A lone arginine stands among the lysines, glutamines and hydrophobic side chains of a mostly helical site on the target, a YdbL family protein from Lentisphaerota. All structures and binding outcomes here were estimated by computation, and none was measured.

Target sequence: MKKTTALFILFCLCLPALRANNAETIKQNMIKRLPRIQELKKDGMIGENQQGYLEAVQNNIPAADKELVEAENADRKTVYEAIARQQETTVELVGKLRAKKIFEQAKTGDFLKQEDGSWSKK

Starting binder, a three-helix miniprotein of 64 residues: SVASELIALIRFAERVLEESDDEDERRFLTKLIERLKELLREPGRVSEEEAAQRAFFVHFLFGD

Predicted starting complex, target first:
């Protein structure tokens, strides 16, 4: 079985707190948003925080991009909630752990929000 | 391979654990790492469903 197909099946089997069609919808929407999110990061318009969410770095982000960021964060929260329920931990801990990997994988020049609230470029 | 990817994810989780000073985070990571190492050592010891859950969780948190 190809990795992509195996990952999808695993996604559906491992998150029983999410209905199968809801999990697929969230996955597809995250994939669809990824190119635009990467562009916004490259342009210095958004960054990642230590809770595992996107934040605006600039205050002049177009309304459609604000909506896209809000939709991504809502989907992230839903996934974090499902994992937290299944692993008997908190949404906050799950988001923080995901953030550590996001920070490690961040590209040179991406904005990362520090614990003191300041933005730092990688 | 699947096994090599899992080993890389375990190593990342171990680095996070080593640097963590949050007691809840350390407890969670210790348990997670042990479950994943068990899967590598004895893949037939747990159900396919439980094995898939452990692999997916680590891959979501620490994978690409």
């Amino acid at each position: 079985m190809k990795k992509t197909t195996a990952l999808f099946i695993l996604f559906c089997l491992c998150l029983p707190a999410l209905r199968a069609n809801n999990a697929e919808t969230i996955k597809q929407n995250m994939i669809k948003r990824l190119p635009r999110i990467q562009e916004l990061k490259k342009d210095g318009m958004i960054g990642e925080n230590q809770q595992g969410y996107l934040e605006a770095v600039q205050n002049n982000i177009p309304a459609a991009d604000k909506e896209l960021v809000e939709a991504e964060n809502a989907d992230r929260k839903t996934v974090y909630e499902a994992i937290a329920r299944q692993q008997e931990t908190t949404v906050e801990l799950v988001g923080k752990l995901r953030a550590k990997k996001i920070f490690e994988q961040a590209k040179t020049g991406d904005f990362l929000k520090q614990e003191d609230g300041s933005w730092s470029k990688k | 391979s699947v096994a090599s990817e899992l080993i890389a994810l375990i190593r990342f989780a171990e680095r996070v654990l080593e640097e963590s000073d949050d007691e809840d985070e350390r407890r969670f990571l210790t348990k997670l790492i042990e479950r994943l190492k068990e899967l590598l050592r004895e893949p037939g010891r747990v159900s396919e469903e439980e094995a898939a859950q452990r692999a997916f969780f680590v891959h979501f948190l620490f994978g690409d």

Each round made several swaps in the parent sequence, the best binder up to that point. Swaps were dropped unless noted as kept. Swapped residues belong to the binder, and the residues they touch belong to the target.

## Round 1

E49Q/Q53M/F62Q changed helix 3. E49 had no steady contact, Q53 touched C14 and hydrogen-bonded to Q86, and F62 lay against L97 with a backbone hydrogen bond to K101. Once these swaps were introduced, the binder became weaker in the prediction. It could not be placed reliably, perhaps because methionine lacks glutamine's hydrogen-bonding amide and position 62 lost its hydrophobic ring.

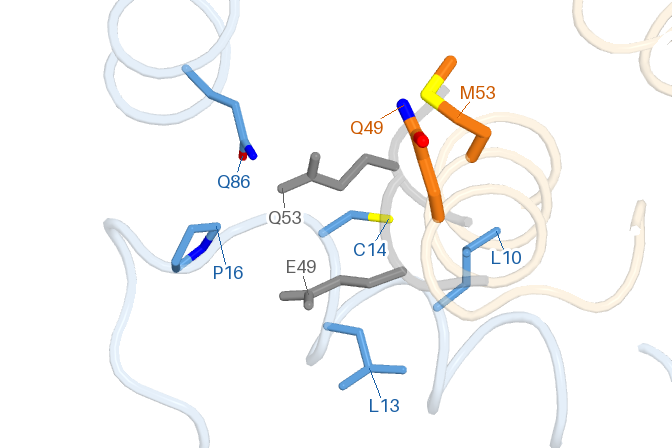
Q53M and E49Q near target C14 and Q86, with old side chains gray, new ones orange and target residues blue. Throughout, dashed lines are the polar contacts of just the one model drawn; the text counts only contacts that most of the models share.

## Round 2

Before E5F/F56R/F60L, E5 in helix 1 touched K3. In helix 3, F56 met L10, F11, C14 and L15, while F60 met V79, Y80 and I83 and bonded to R98 through its backbone. With these swaps made, the binder was expected to bind worse. No clear binding mode emerged, and a charged arginine may have suited the greasy surroundings of position 56 poorly.

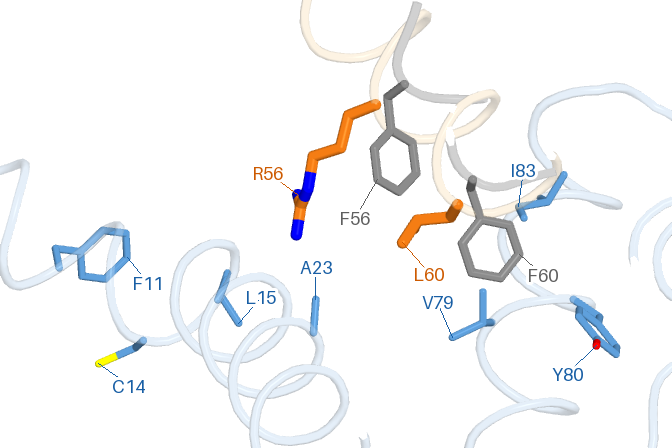
F60L and F56R with target F11, L15, V79 and Y80.

## Round 3

F60V/F62D/D64H replaced the rings against V79 and L97, along with the terminal aspartate that hydrogen-bonded to Q105. Predicted binding after these swaps was reduced. The variant's position was uncertain, plausibly because valine covers less surface and aspartate is a poor partner for leucine.

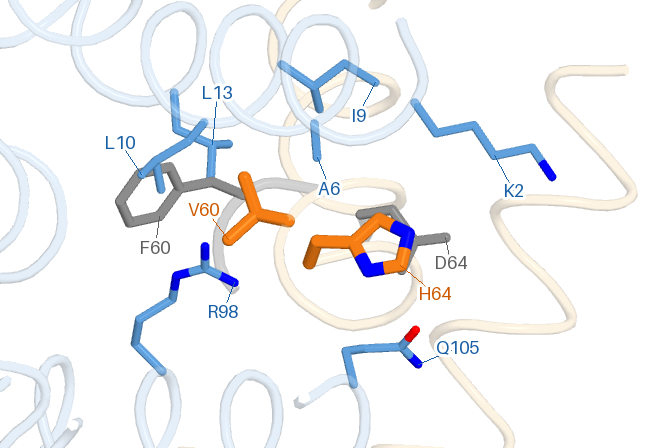
F60V and D64H with target R98 and Q105.

## Round 4

E23P/F56W/F60L altered a noncontacting residue in helix 2 and the rings beside L15 and Y80. Following these swaps, the modelled complex showed about the same binding. The binder shifted, W56 met A23 and K27, and L60 retained V79 and the backbone bond to R98. Apparently neither position strictly needed phenylalanine.

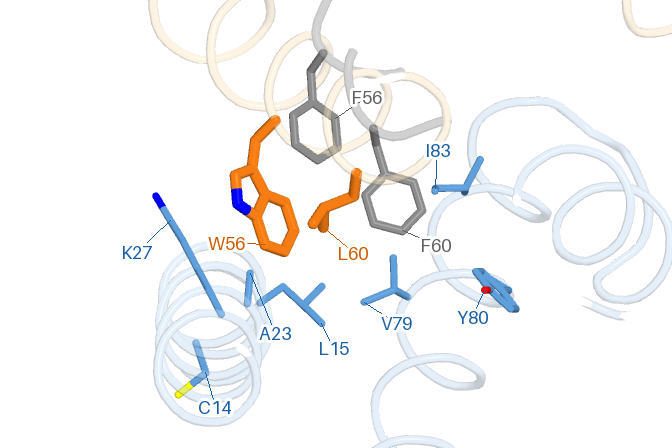
F60L and F56W with target A23, K27 and V79.

## Round 5

F60V/L61E/F62M changed three neighbors ending helix 3, which together covered V79, Y80, I83, L97 and R98. Next to the parent sequence, the variant was predicted to bind worse. It had no dependable placement, possibly because glutamate put a charge where L61 had rested on L97.

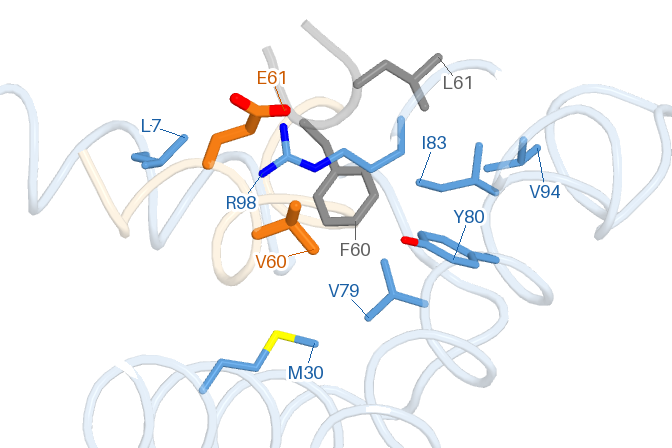
F60V and L61E with target V79, I83, V94 and R98.

## Round 6

L29M/F56N/F57I involved L29 in helix 2, which touched L97, F56 beside L15, and F57, which lay on I83 and Q87. Once these swaps were in, the modelled binder was neither tighter nor weaker. M29 lost steady contact, N56 held only C14, and I57 met I83, Q86 and Q87. A new salt bridge from binder R35 to target E88 may have offset the losses.

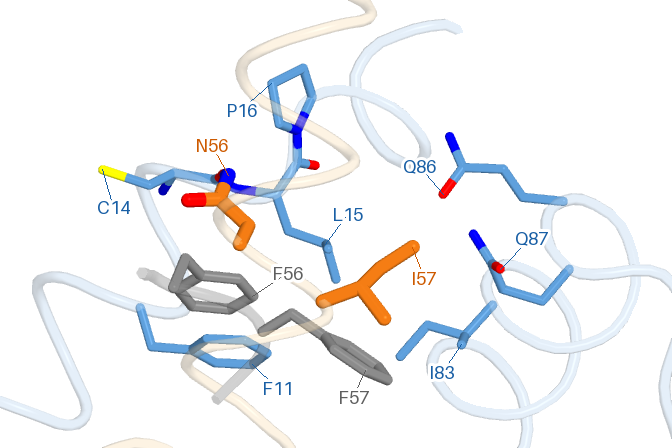
F56N and F57I with target C14, I83, Q86 and Q87.

## Round 7

R15I/K31N/Q53N touched all three helices. R15 formed a salt bridge with E104, K31 had no steady partner, and Q53 contacted C14 and Q86. With these swaps made, the binder was expected to bind far better, and the variant became the parent sequence.

In the shifted complex, N31 hydrogen-bonded to Q87, I15 had no steady contact, and N53 only grazed A23. Helix 1 gave up contacts with target K100, K101 and E104, while binder D24 gained L93 and K96 and binder F28 gained I83. Pairing the amides of N31 and Q87 may have helped seat helix 2, although no swap was tested alone.

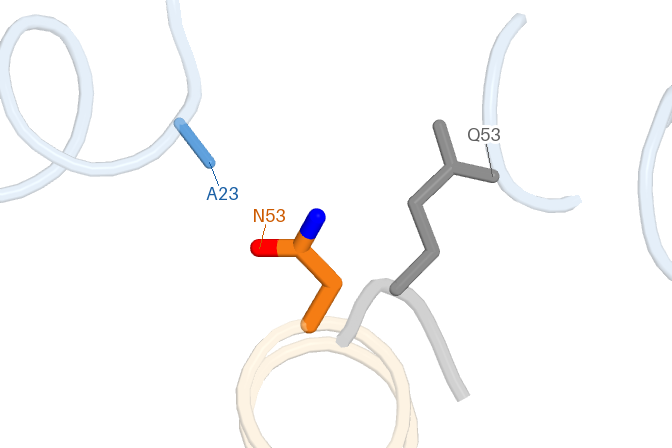
Q53N beside target A23.

## Round 8

E49P/F60L/D64Q replaced the noncontacting E49, the ring now against M30, V79, Y80 and R98, and the aspartate bonded to Q105. Predicted binding after these swaps was sharply reduced. No reliable complex emerged. Since F60L had been tolerated in round 4, a proline disturbing helix 3 or the lost terminal aspartate seemed likelier causes.

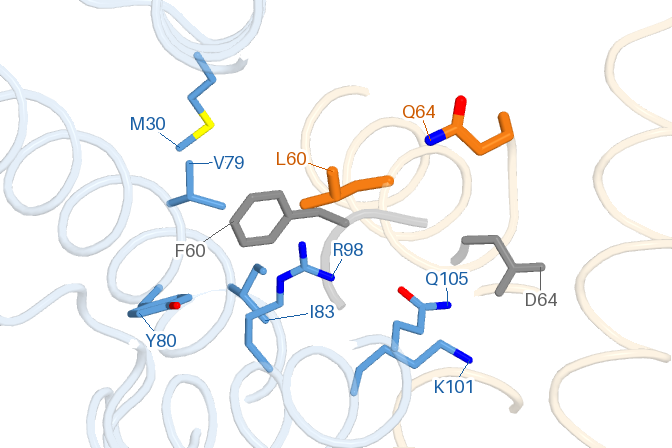
F60L and D64Q with target M30, Y80, R98 and Q105.

## Round 9

Before L32I/R54F/D64N, L32 in helix 2 touched Q87, R54 in helix 3 touched Q86, and D64 bonded to Q105. Following these swaps, the modelled complex showed greatly impaired binding. I32 and F54 retained those partners, but N64 only brushed R98 and Q105. The binder moved, and weaker helix 2 contact with target E88, T89 and K96 may have contributed.

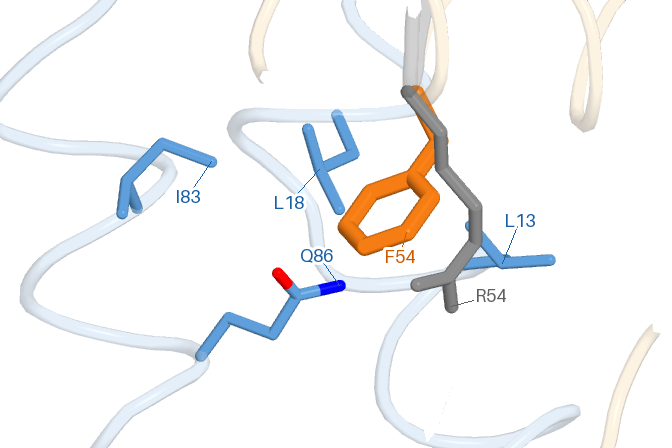
R54F with target I83 and Q86.

## Round 10

In D24E/F28Y/L61H, the original D24 touched L93 and paired with K96, F28 covered I83, Q87, T89 and L97, and L61 met I83, V94 and R98. Next to the parent sequence, the variant was predicted to bind far worse. Its placement was unresolved, perhaps because a hydroxyl and an imidazole brought polarity onto the hydrophobic patch around I83.

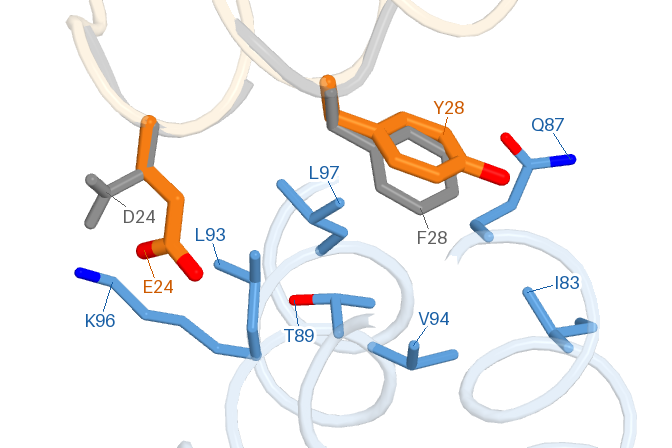
F28Y and D24E with target I83, T89, K96 and L97.

## Round 11

E25I/R54L/L61W replaced a helix 2 glutamate that touched L97 and paired with K100, the arginine on Q86, and the leucine beside V94. Once these swaps were introduced, the modelled binder became far weaker. I25 touched K100 and K101 without a salt bridge, and L54 scarcely reached Q86. W61 added L97 and a hydrogen bond to the V94 backbone, but its bulk may have forced the accompanying shift, in which helix 2 lost target T89, L93 and K96.

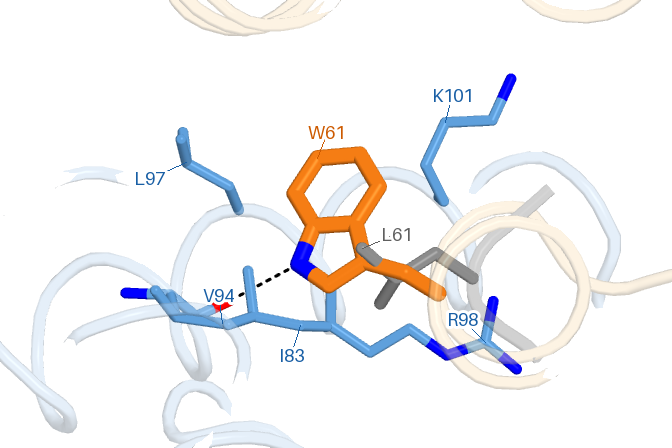
L61W with target I83, V94, L97 and R98.

## Round 12

E25G/L61P/F62Y changed the partner of K100, the leucine on I83 and V94, and F62, whose backbone bonded to K101. With these swaps made, the binder was expected to bind far worse. No trustworthy arrangement was found. Glycine and proline both tend to destabilize helices, and glycine also removed a carboxylate.

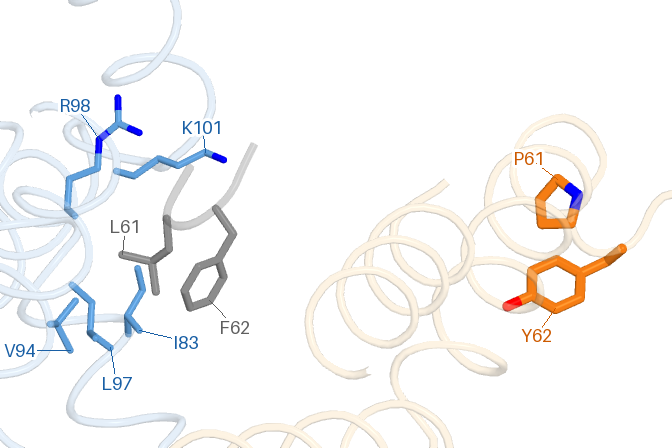
L61P and F62Y with target V94, R98 and K101.

## Round 13

F28L/R54A/F57Q replaced the ring spanning I83 and L97, the arginine on Q86, and F57, now against V79, A82, I83 and Q86. Predicted binding after these swaps was greatly reduced. The binder shifted, L28 held only L97, and A54 made no steady contact. Q57 hydrogen-bonded to Q86 and Q87, which probably could not replace the hydrophobic cover of two rings.

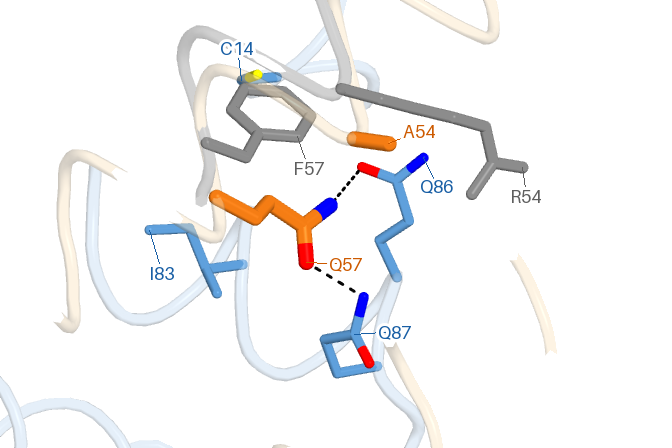
F57Q and R54A with target I83, Q86 and Q87.

## Round 14

N53L/F57I/F62K altered the asparagine grazing A23, the ring on V79 and I83, and the residue bonded to K101. Following these swaps, the modelled complex showed severely impaired binding. The binder's location was unclear. Lysine near target K101 may have been repelled, and F57I, tolerated in round 6, may have suited this parent sequence less well.

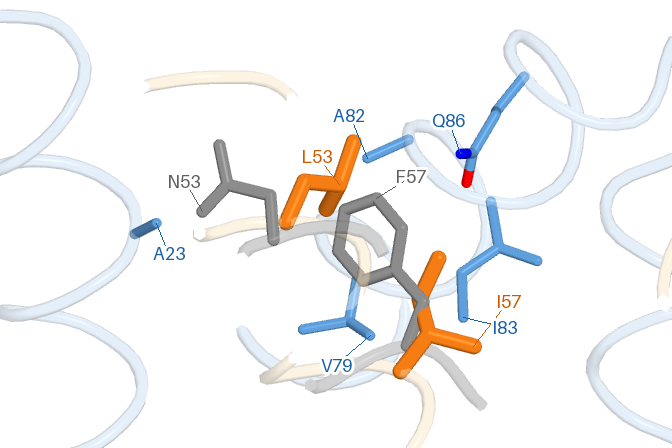
F57I and N53L with target A23, V79, I83 and Q86.

## Round 15

A52K/N53Q/F60L lay within helix 3. A52 had no steady contact, N53 grazed A23, and F60 met M30, V79, Y80 and R98. Next to the parent sequence, the variant was predicted to bind better, and all three swaps were kept.

The restored Q53 touched A23 and hydrogen-bonded to Q86, K52 had no steady partner, and L60 retained only R98, including the backbone bond. Binder D22 gained a salt bridge to K100 as D24 lost its bridge to K96. Glutamine's longer reach may have helped, though round 7 had improved without it.

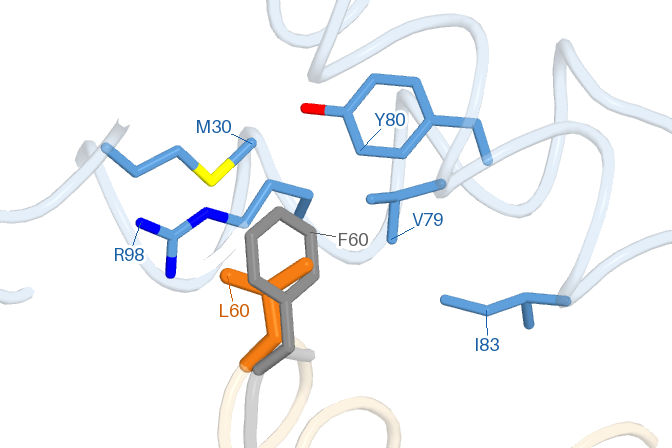
F60L with target M30, V79, Y80 and R98.

## Round 16

F28N/L60W/G63L replaced the ring across I83 and L97, the leucine on R98, and a tail glycine whose backbone bonded to K101. Once these swaps were in, the modelled binder became far weaker. It lacked a convincing placement, plausibly because asparagine left the hydrophobic patch uncovered while larger residues crowded the binder's C-terminus.

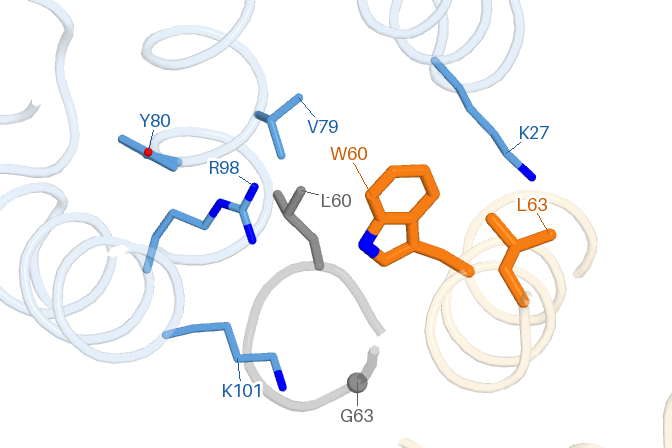
L60W and G63L with target Y80, R98 and K101.

## Round 17

Before F57V/L60D/D64Q, F57 covered V79, A82, I83 and Q86, L60 rested on R98, and D64 formed a salt bridge with K101. With these swaps made, the binder was expected to bind far worse. D60 paired with R98, but V57 reached only I83, Q64 lost steady contact, and the binder shifted, breaking the bonds from its N31 to target Q87. One new salt bridge apparently could not offset those losses.

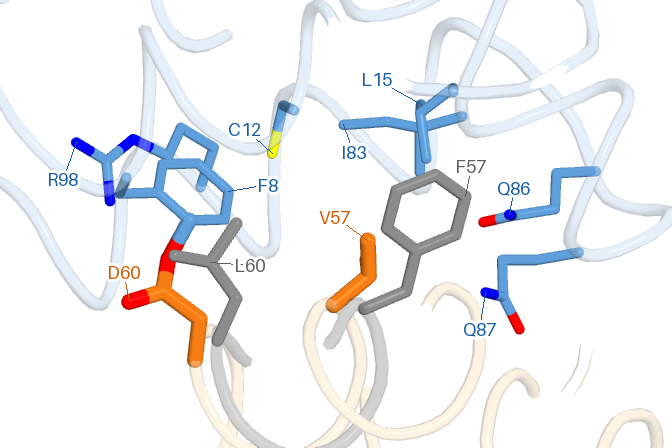
F57V and L60D with target I83, Q86, Q87 and R98.

## What the predictions favor

The best design came from round 15 and differed from the start by R15I/K31N/A52K/F60L. It was predicted to bind far better than the starting binder, with a confidently modelled interface.

Final sequence: SVASELIALIRFAEIVLEESDDEDERRFLTNLIERLKELLREPGRVSEEEAKQRAFFVHLLFGD

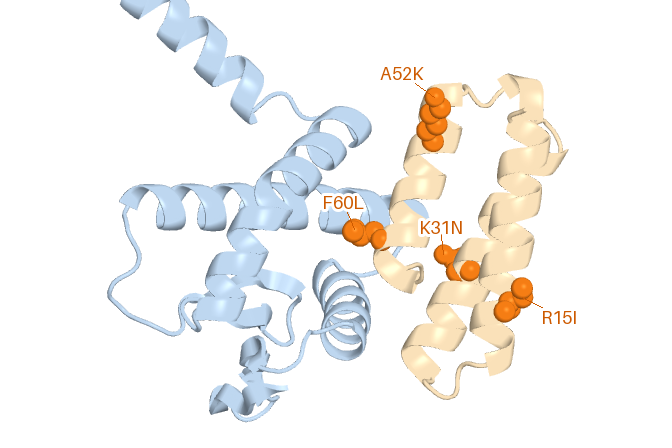
The final complex, with the target pale blue, the binder pale orange and side chains that differ from the start as orange spheres.

Because swaps always came in groups, preferences at single positions remain inferences. The predictions favored hydrophobic cover over target V79, I83, V94 and L97, supplied by binder F28, F57 and L61. Every variant changing position 28 or 61 fared worse. Position 60 accepted phenylalanine or leucine, with a backbone bond to target R98, and position 56 tolerated tryptophan or asparagine early on.

Around that core, the favored design offered amides at binder 31 and 53 to target Q87 and Q86, arginine at 35 to target E88, and carboxylates at 22, 25 and 64 to target K100 and K101. The predictions argued against polar or smaller residues in the core, prolines within helix 3, and replacing binder E25, R54, F62 or D64. Extra hydrogen bonds or salt bridges did not rescue variants that gave up core packing or displaced helix 2.